# A minibinder for an Alicyclobacillus cupredoxin-like protein

The target is a cupredoxin-like domain-containing protein from Alicyclobacillus.

Target sequence: MLRTITSILCLTFLSTAFNHPAVKMSAVANSALVQVVITDKQIRPSFIRAVESEPLKLHIENRGKSIHNLVIPAFYIFTQNLRPGESVDVSFSPEKTGLFDYYSDKNSIPEPALKGKLQVVEK

Starting minibinder: MSFEEEANEFLRERGYQIDYKRLVAHMDEESRRILEEARREKGSPEAFAEFIIEFVKEKLRAQ

Backbone model:
Amino acid sequence: MLRTITSILCLTFLSTAFNHPAVKMSAVANSALVQVVITDKQIRPSFIRAVESEPLKLHIENRGKSIHNLVIPAFYIFTQNLRPGESVDVSFSPEKTGLFDYYSDKNSIPEPALKGKLQVVEK
Amino acid sequence: MSFEEEANEFLRERGYQIDYKRLVAHMDEESRRILEEARREKGSPEAFAEFIIEFVKEKLRAQ
Repeated sequence: MLRTITSILCLTFLSTAFNHPAVKMSAVANSALVQVVITDKQIRPSFIRAVESEPLKLHIENRGKSIHNLVIPAFYIFTQNLRPGESVDVSFSPEKTGLFDYYSDKNSIPEPALKGKLQVVEK
Repeated sequence: MSFEEEANEFLRERGYQIDYKRLVAHMDEESRRILEEARREKGSPEAFAEFIIEFVKEKLRAQ
């Protein structure tokens, strides 16, 4: 029996629906949620910004016709292969700053054009 | 379900998105040997998944 995984853990930092006074606004921001769409020709978005030590959550969907995955080697993210239409959630808090690759691979070789950059900035 | 697939499930349940075969394909030769030896030595997929968690934590600390 196959199980899809979710990851959880969004963390909270918390608030919103509006503009808001400082603390209330943070409720919404308890996680940075990014929708990632993989097709046979590209990954969208091709650029993601995150904040060091704050949670990042990715919802990754394969909308292509081939099997794809998502790898962010600098943070040891190695999803399973996703068949067409499958999705997976990834949640982590990056603990170093910089500019890092993400991609879909076959045998550790990035698929052409299925690449993006993750920028992690200081808090 | 294979041993590795069960280990992958334990990893996901603990919040680690790590597919073992993909991880190994990205490792250098020494790291691959270490992981493969642990694969043979651990008596359960859960124990192997716990080894992988500690391996990754150590790699991340060393960066």

All structures and binding effects described here are computed predictions, not measurements.

## Around target Y76 and F78

The first candidate is R22→L, in binder helix 2. R22 lies against target N69, V71 and F78, hydrogen-bonds to N81 and the T79 backbone, and forms a salt bridge with D105. For this variant, the predicted strength of binding shrinks. Leucine touches target F78 and S108 but cannot make the polar links, which probably explains the loss. The starting design remains the current lead.

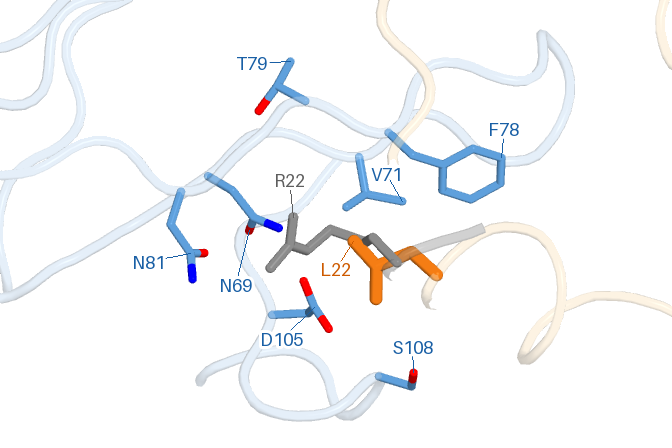
R22→L near target F78 and D105, with the old side chain gray, the new one orange and target residues blue. The close-ups each come from a single predicted structure, whose polar contacts are dashed; the text follows the consensus of the predictions, so the two can differ.

H26→E/L60→K alters two helices. Binder H26, in helix 2, touches target V71, F78 and S108 and hydrogen-bonds to Y103; binder L60, in helix 4, rests on target F75 and Y76. The pair yields a binder predicted to grip far less firmly than the current lead. No reliable bound arrangement emerges. Charges may suit these aromatic surroundings poorly, though either swap could be responsible.

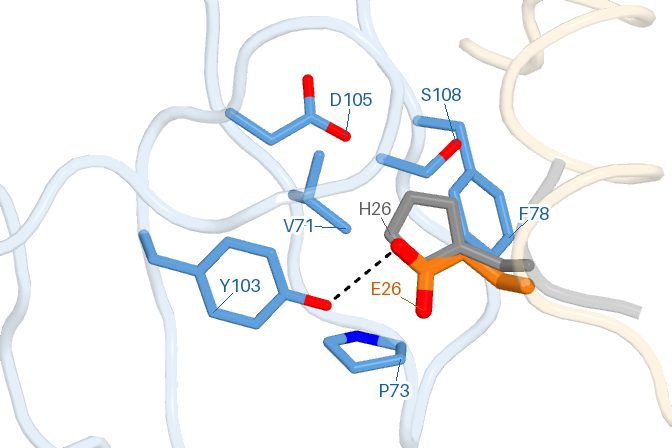
H26→E beside target V71, F78, Y103 and S108.

R22→Q replaces the arginine spanning target F78 and D105 with a neutral amide. For this variant, predicted affinity falls far below that of the current lead. Its placement on the target is uncertain. Glutamine offers neither arginine's charge nor leucine's nonpolar bulk, which may be why it fares worse than both.

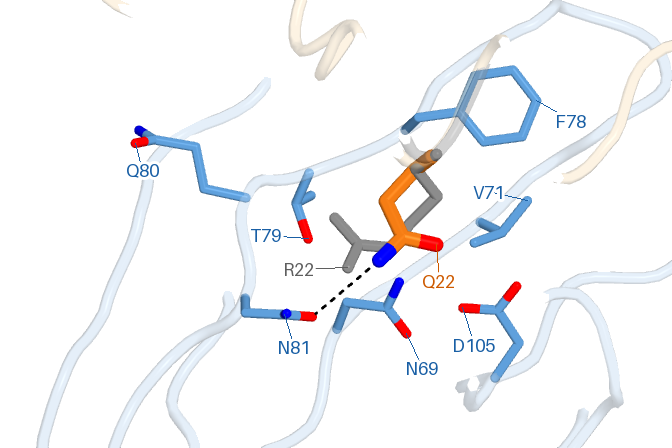
R22→Q with target N69, F78, N81 and D105.

L23→R changes a helix 2 leucine that sits against target Y76 and F78. Carrying this swap, the modelled complex appears much less stable than the current lead. New contacts cannot be assigned with confidence, but a long, charged side chain plausibly fits badly against the two rings.

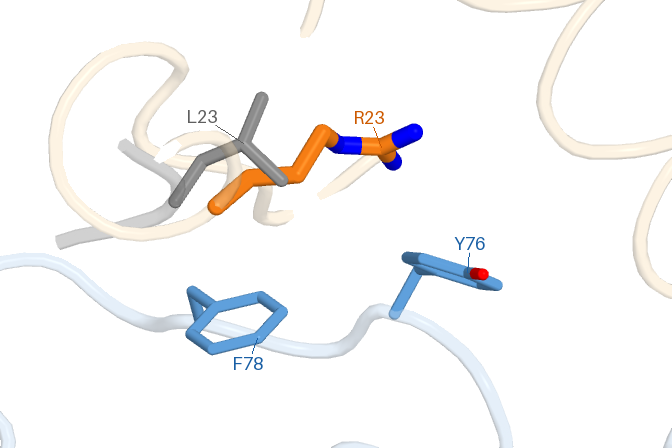
L23→R beside target Y76 and F78.

H26→K exchanges the histidine that meets target V71, F78, Y103 and S108. The expected effect on affinity is strongly detrimental. Lysine still touches F78 and hydrogen-bonds to Y103, and adds a bond to the S108 backbone, but loses the packing against V71 and S108. Hydrogen bonds may not repay the cost of confining a flexible, charged chain here.

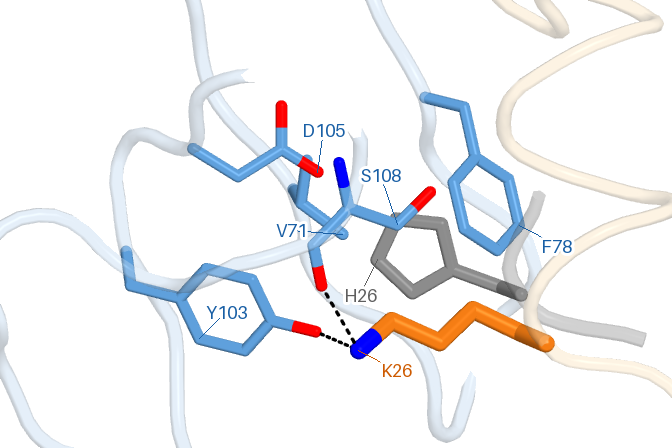
H26→K among target V71, F78, Y103 and S108.

## The binder loop and its flanking helices

D19→M falls in the binder loop, where D19 makes a backbone-to-backbone hydrogen bond with target F78 and touches Q80. When the swap is applied, binding is predicted to weaken. Methionine keeps that bond and spreads over target F78, T79 and Q80, while binder R22 loses its bond to target N81 and binder H26 leaves target V71. These losses elsewhere may outweigh the added packing.

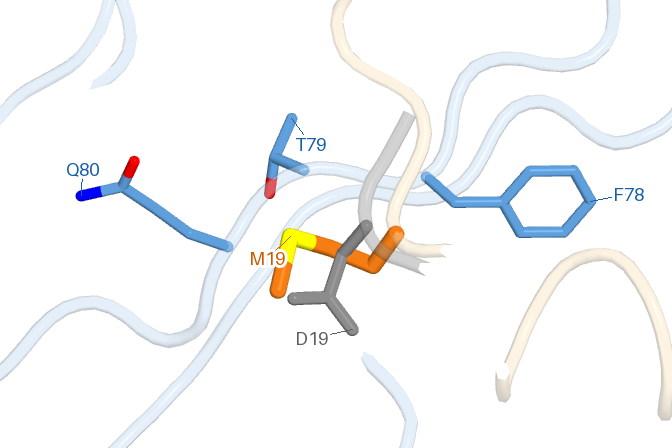
D19→M along target F78, T79 and Q80.

R22→N/H26→Y replaces the helix 2 residues that bond to target D105 and Y103, respectively, and that both touch F78. For this candidate, the computed strength of binding shrinks sharply. The model finds no dependable docking. Loss of the positive charge is a plausible cause, as with glutamine, but the bulkier tyrosine may also contribute.

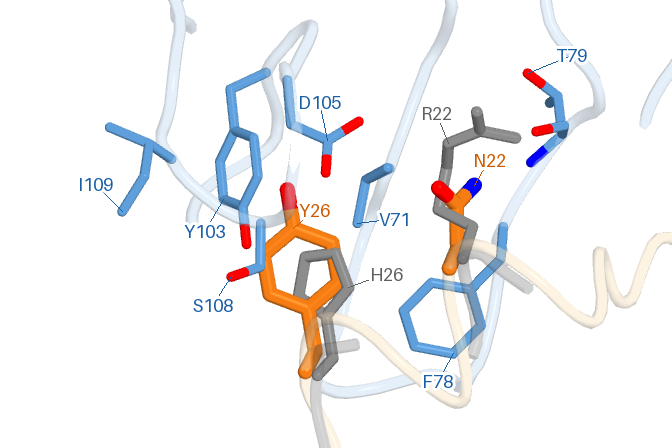
R22→N/H26→Y laid onto the earlier design's pose, with target F78, Y103 and D105.

In R12→K/Q17→K, the original helix 1 arginine only grazes target Q80. Binder Q17, in the loop, pairs backbones with target F78, touches T79 and V90, and hydrogen-bonds to Q80. The swaps yield a binder expected to hold much less firmly than the current lead. Its bound position is unresolved. Q17 has more contacts to lose, making it the likelier cause, although neither swap is tested alone.

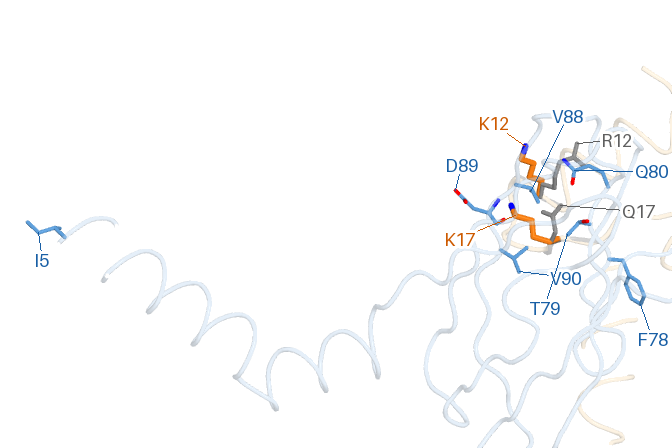
R12→K/Q17→K near target F78, T79, Q80 and V90.

R22→K shortens the side chain that pairs with target D105 and also reaches N69, V71, F78, T79 and N81. For this variant, predicted affinity relative to the current lead rises. Lysine keeps only the F78 and D105 contacts, including the salt bridge, while binder Q63 gains packing against target K96. Taken together, the swaps at position 22 suggest that a positive charge on a hydrocarbon stem matters more than arginine's wider network. This candidate becomes the current lead.

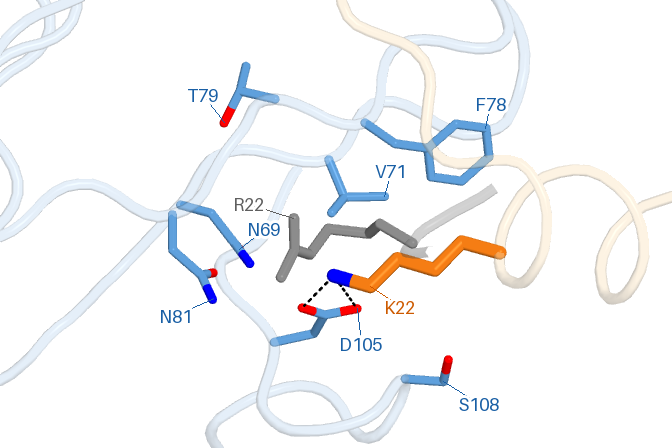
R22→K with target F78, N81 and D105.

## The helix faces against target Y76

V56→I enlarges a helix 4 residue that touches target Y76. Carrying it, the modelled complex appears about as stable as the current lead. Isoleucine meets the same ring, while binder L60 loses touch with target F75. The extra carbon seems to bring no net benefit, and valine stays.

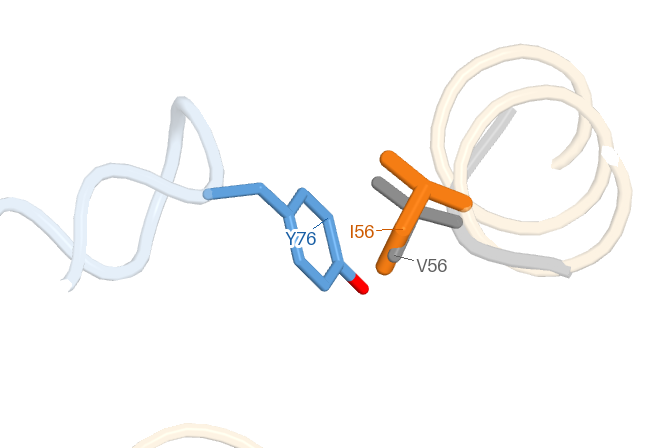
V56→I beside target Y76, with the old binder laid onto the new pose.

L23→I substitutes an isomer for the leucine lying against target Y76 and F78. The predicted effect on affinity is strongly detrimental. Isoleucine touches both rings too, so the contacts do not explain the result. Branching nearer the backbone may disturb the fit or the helix.

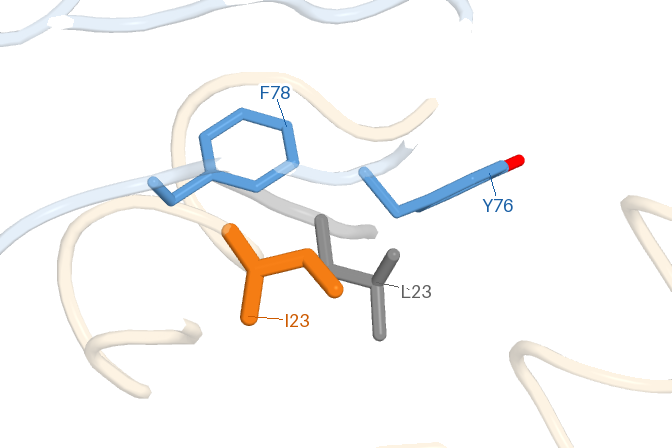
L23→I against target Y76 and F78.

L60→G removes the helix 4 side chain that covers target F75 and Y76. With this swap, the modelled hold on the target weakens greatly. Glycine makes no lasting contact. Lost nonpolar packing is the likely reason, perhaps compounded by glycine's tendency to loosen helices.

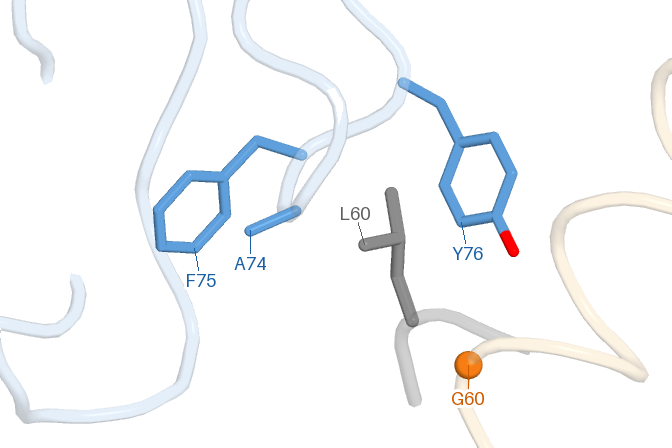
L60→G near target A74, F75 and Y76.

## From target Q80 to P73

R12→Y changes the helix 1 arginine, which in the current lead rests against target Q80. For this variant, the predicted strength of binding grows. Tyrosine also rests on Q80, and binder Q63 loses its packing against target K96, so the contacts offer no clear explanation. A rigid ring may give the glutamine a steadier surface. Y12 joins K22 in the current lead.

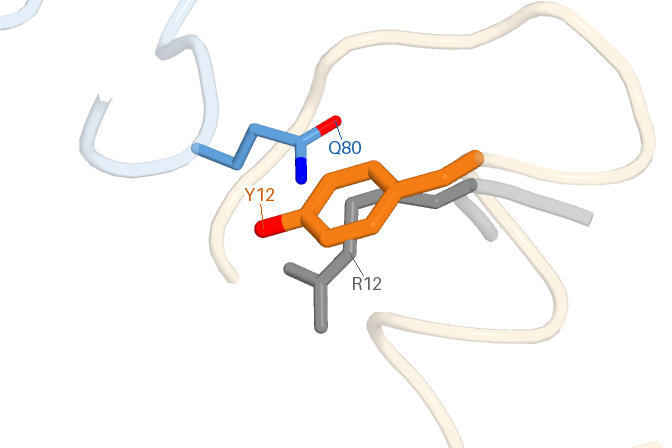
R12→Y beside target Q80.

H26→I/F48→L pairs a contact position with one outside the interface. Binder H26 now touches target P73 and F78, whereas binder F48, in helix 4, has no persistent target contact. The swaps yield a binder predicted to grip more firmly than the current lead, and both are carried forward.

Isoleucine reaches target Y76 as well as P73 and F78, and a backbone bond to F78 passes from binder D19 to I18. A nonpolar side chain plausibly suits this cluster of rings. Binder L48 stays off the target but could adjust the fold, so the credit cannot be divided.

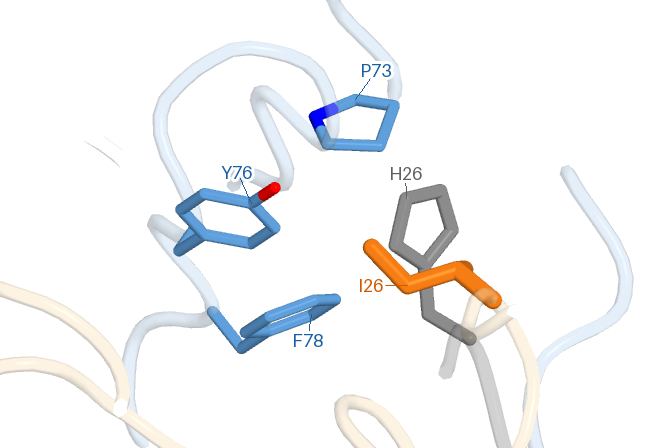
H26→I among target P73, Y76 and F78.

Y12→Q replaces the binder ring that lies on target Q80. For this candidate, computed affinity falls relative to the current lead. Glutamine only brushes Q80, binder Q17 loses target V88 and V90, and binder I18 loses its backbone bond to target F78. The tyrosine may therefore help hold the loop in place, and it is retained.

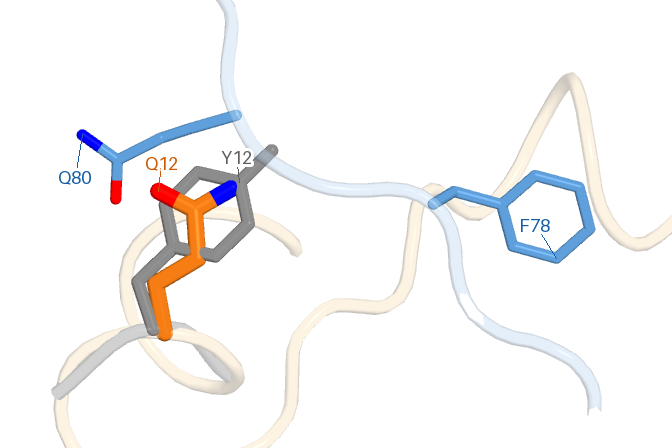
Y12→Q with target F78 and Q80.

I18→K/L23→V alters the loop residue whose backbone bonds to target F78, along with the leucine against target Y76 and F78. Carrying both, the predicted complex appears far less stable than the current lead. The binder shifts: its K18 merely skims target Y76, I77 and F78, its V23 has no stable contact, and its Q17 loses the hydrogen bonds to target Q80. Valine is short and branches like the poorly tolerated isoleucine at 23, which may explain the loss, though lysine could share the blame.

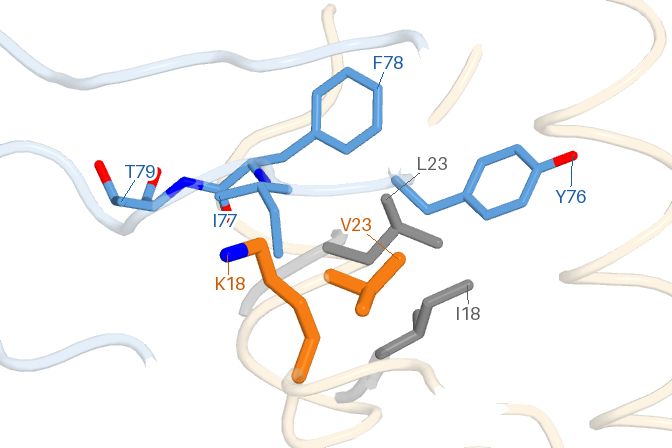
I18→K/L23→V near target Y76, I77 and F78, with the old binder laid onto the new pose.

I26→V/K59→Y trims the isoleucine touching target P73, Y76 and F78 and replaces a helix 4 lysine lying against Y76. When the pair is applied, binding is expected to weaken greatly. Valine no longer reaches P73, while the new tyrosine still meets Y76. Binder I18 also loses its backbone bond, and binder K22 and V56 lose packing against target D105 and Y76, respectively. Either shorter reach at 26 or added bulk at 59 could unsettle the interface, and neither swap is kept.

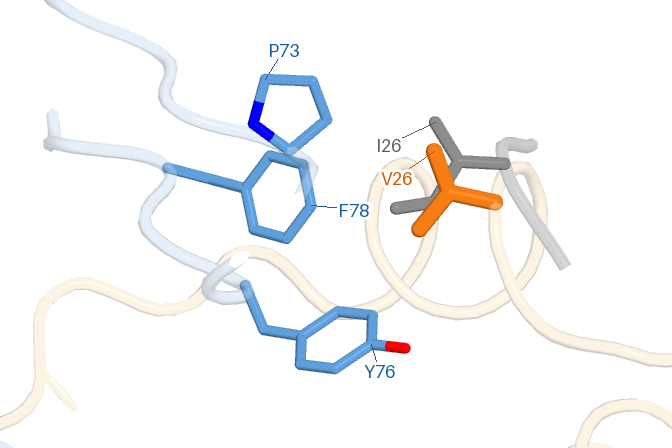
I26→V beside target P73, Y76 and F78.

## The interface as a whole

The best design carries R12→Y/R22→K/H26→I/F48→L and is predicted to bind far better than the start, with a confidently modelled interface.

Final sequence: MSFEEEANEFLYERGYQIDYKKLVAIMDEESRRILEEARREKGSPEALAEFIIEFVKEKLRAQ

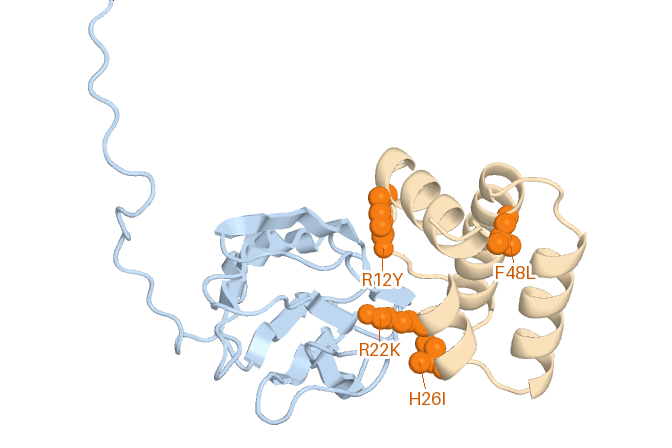
The final complex, with the target pale blue, the binder pale orange and side chains that differ from the start as orange spheres.

The predictions favor a binder that surrounds target Y76 and F78 with closely fitted nonpolar side chains. On the binder, that means leucine at 23, where even its isomer fares badly, and leucine at 60 against target F75 and Y76. Isoleucine is favored at 26, at least alongside binder L48, while position 56 accepts valine or isoleucine. Binder M27 and K59 complete the cover of target Y76.

Around this patch, the favored binder has lysine at 22 to pair with target D105, tyrosine at 12 against target Q80, and a loop whose Q17 and I18 bond to the target's F78 backbone. The predictions argue against neutral residues at 22, methionine at 19, glycine at 60, and charged side chains at 23 or 26. They favor keeping the salt bridge, the backbone pairing and the fit around the rings over simply adding contacts.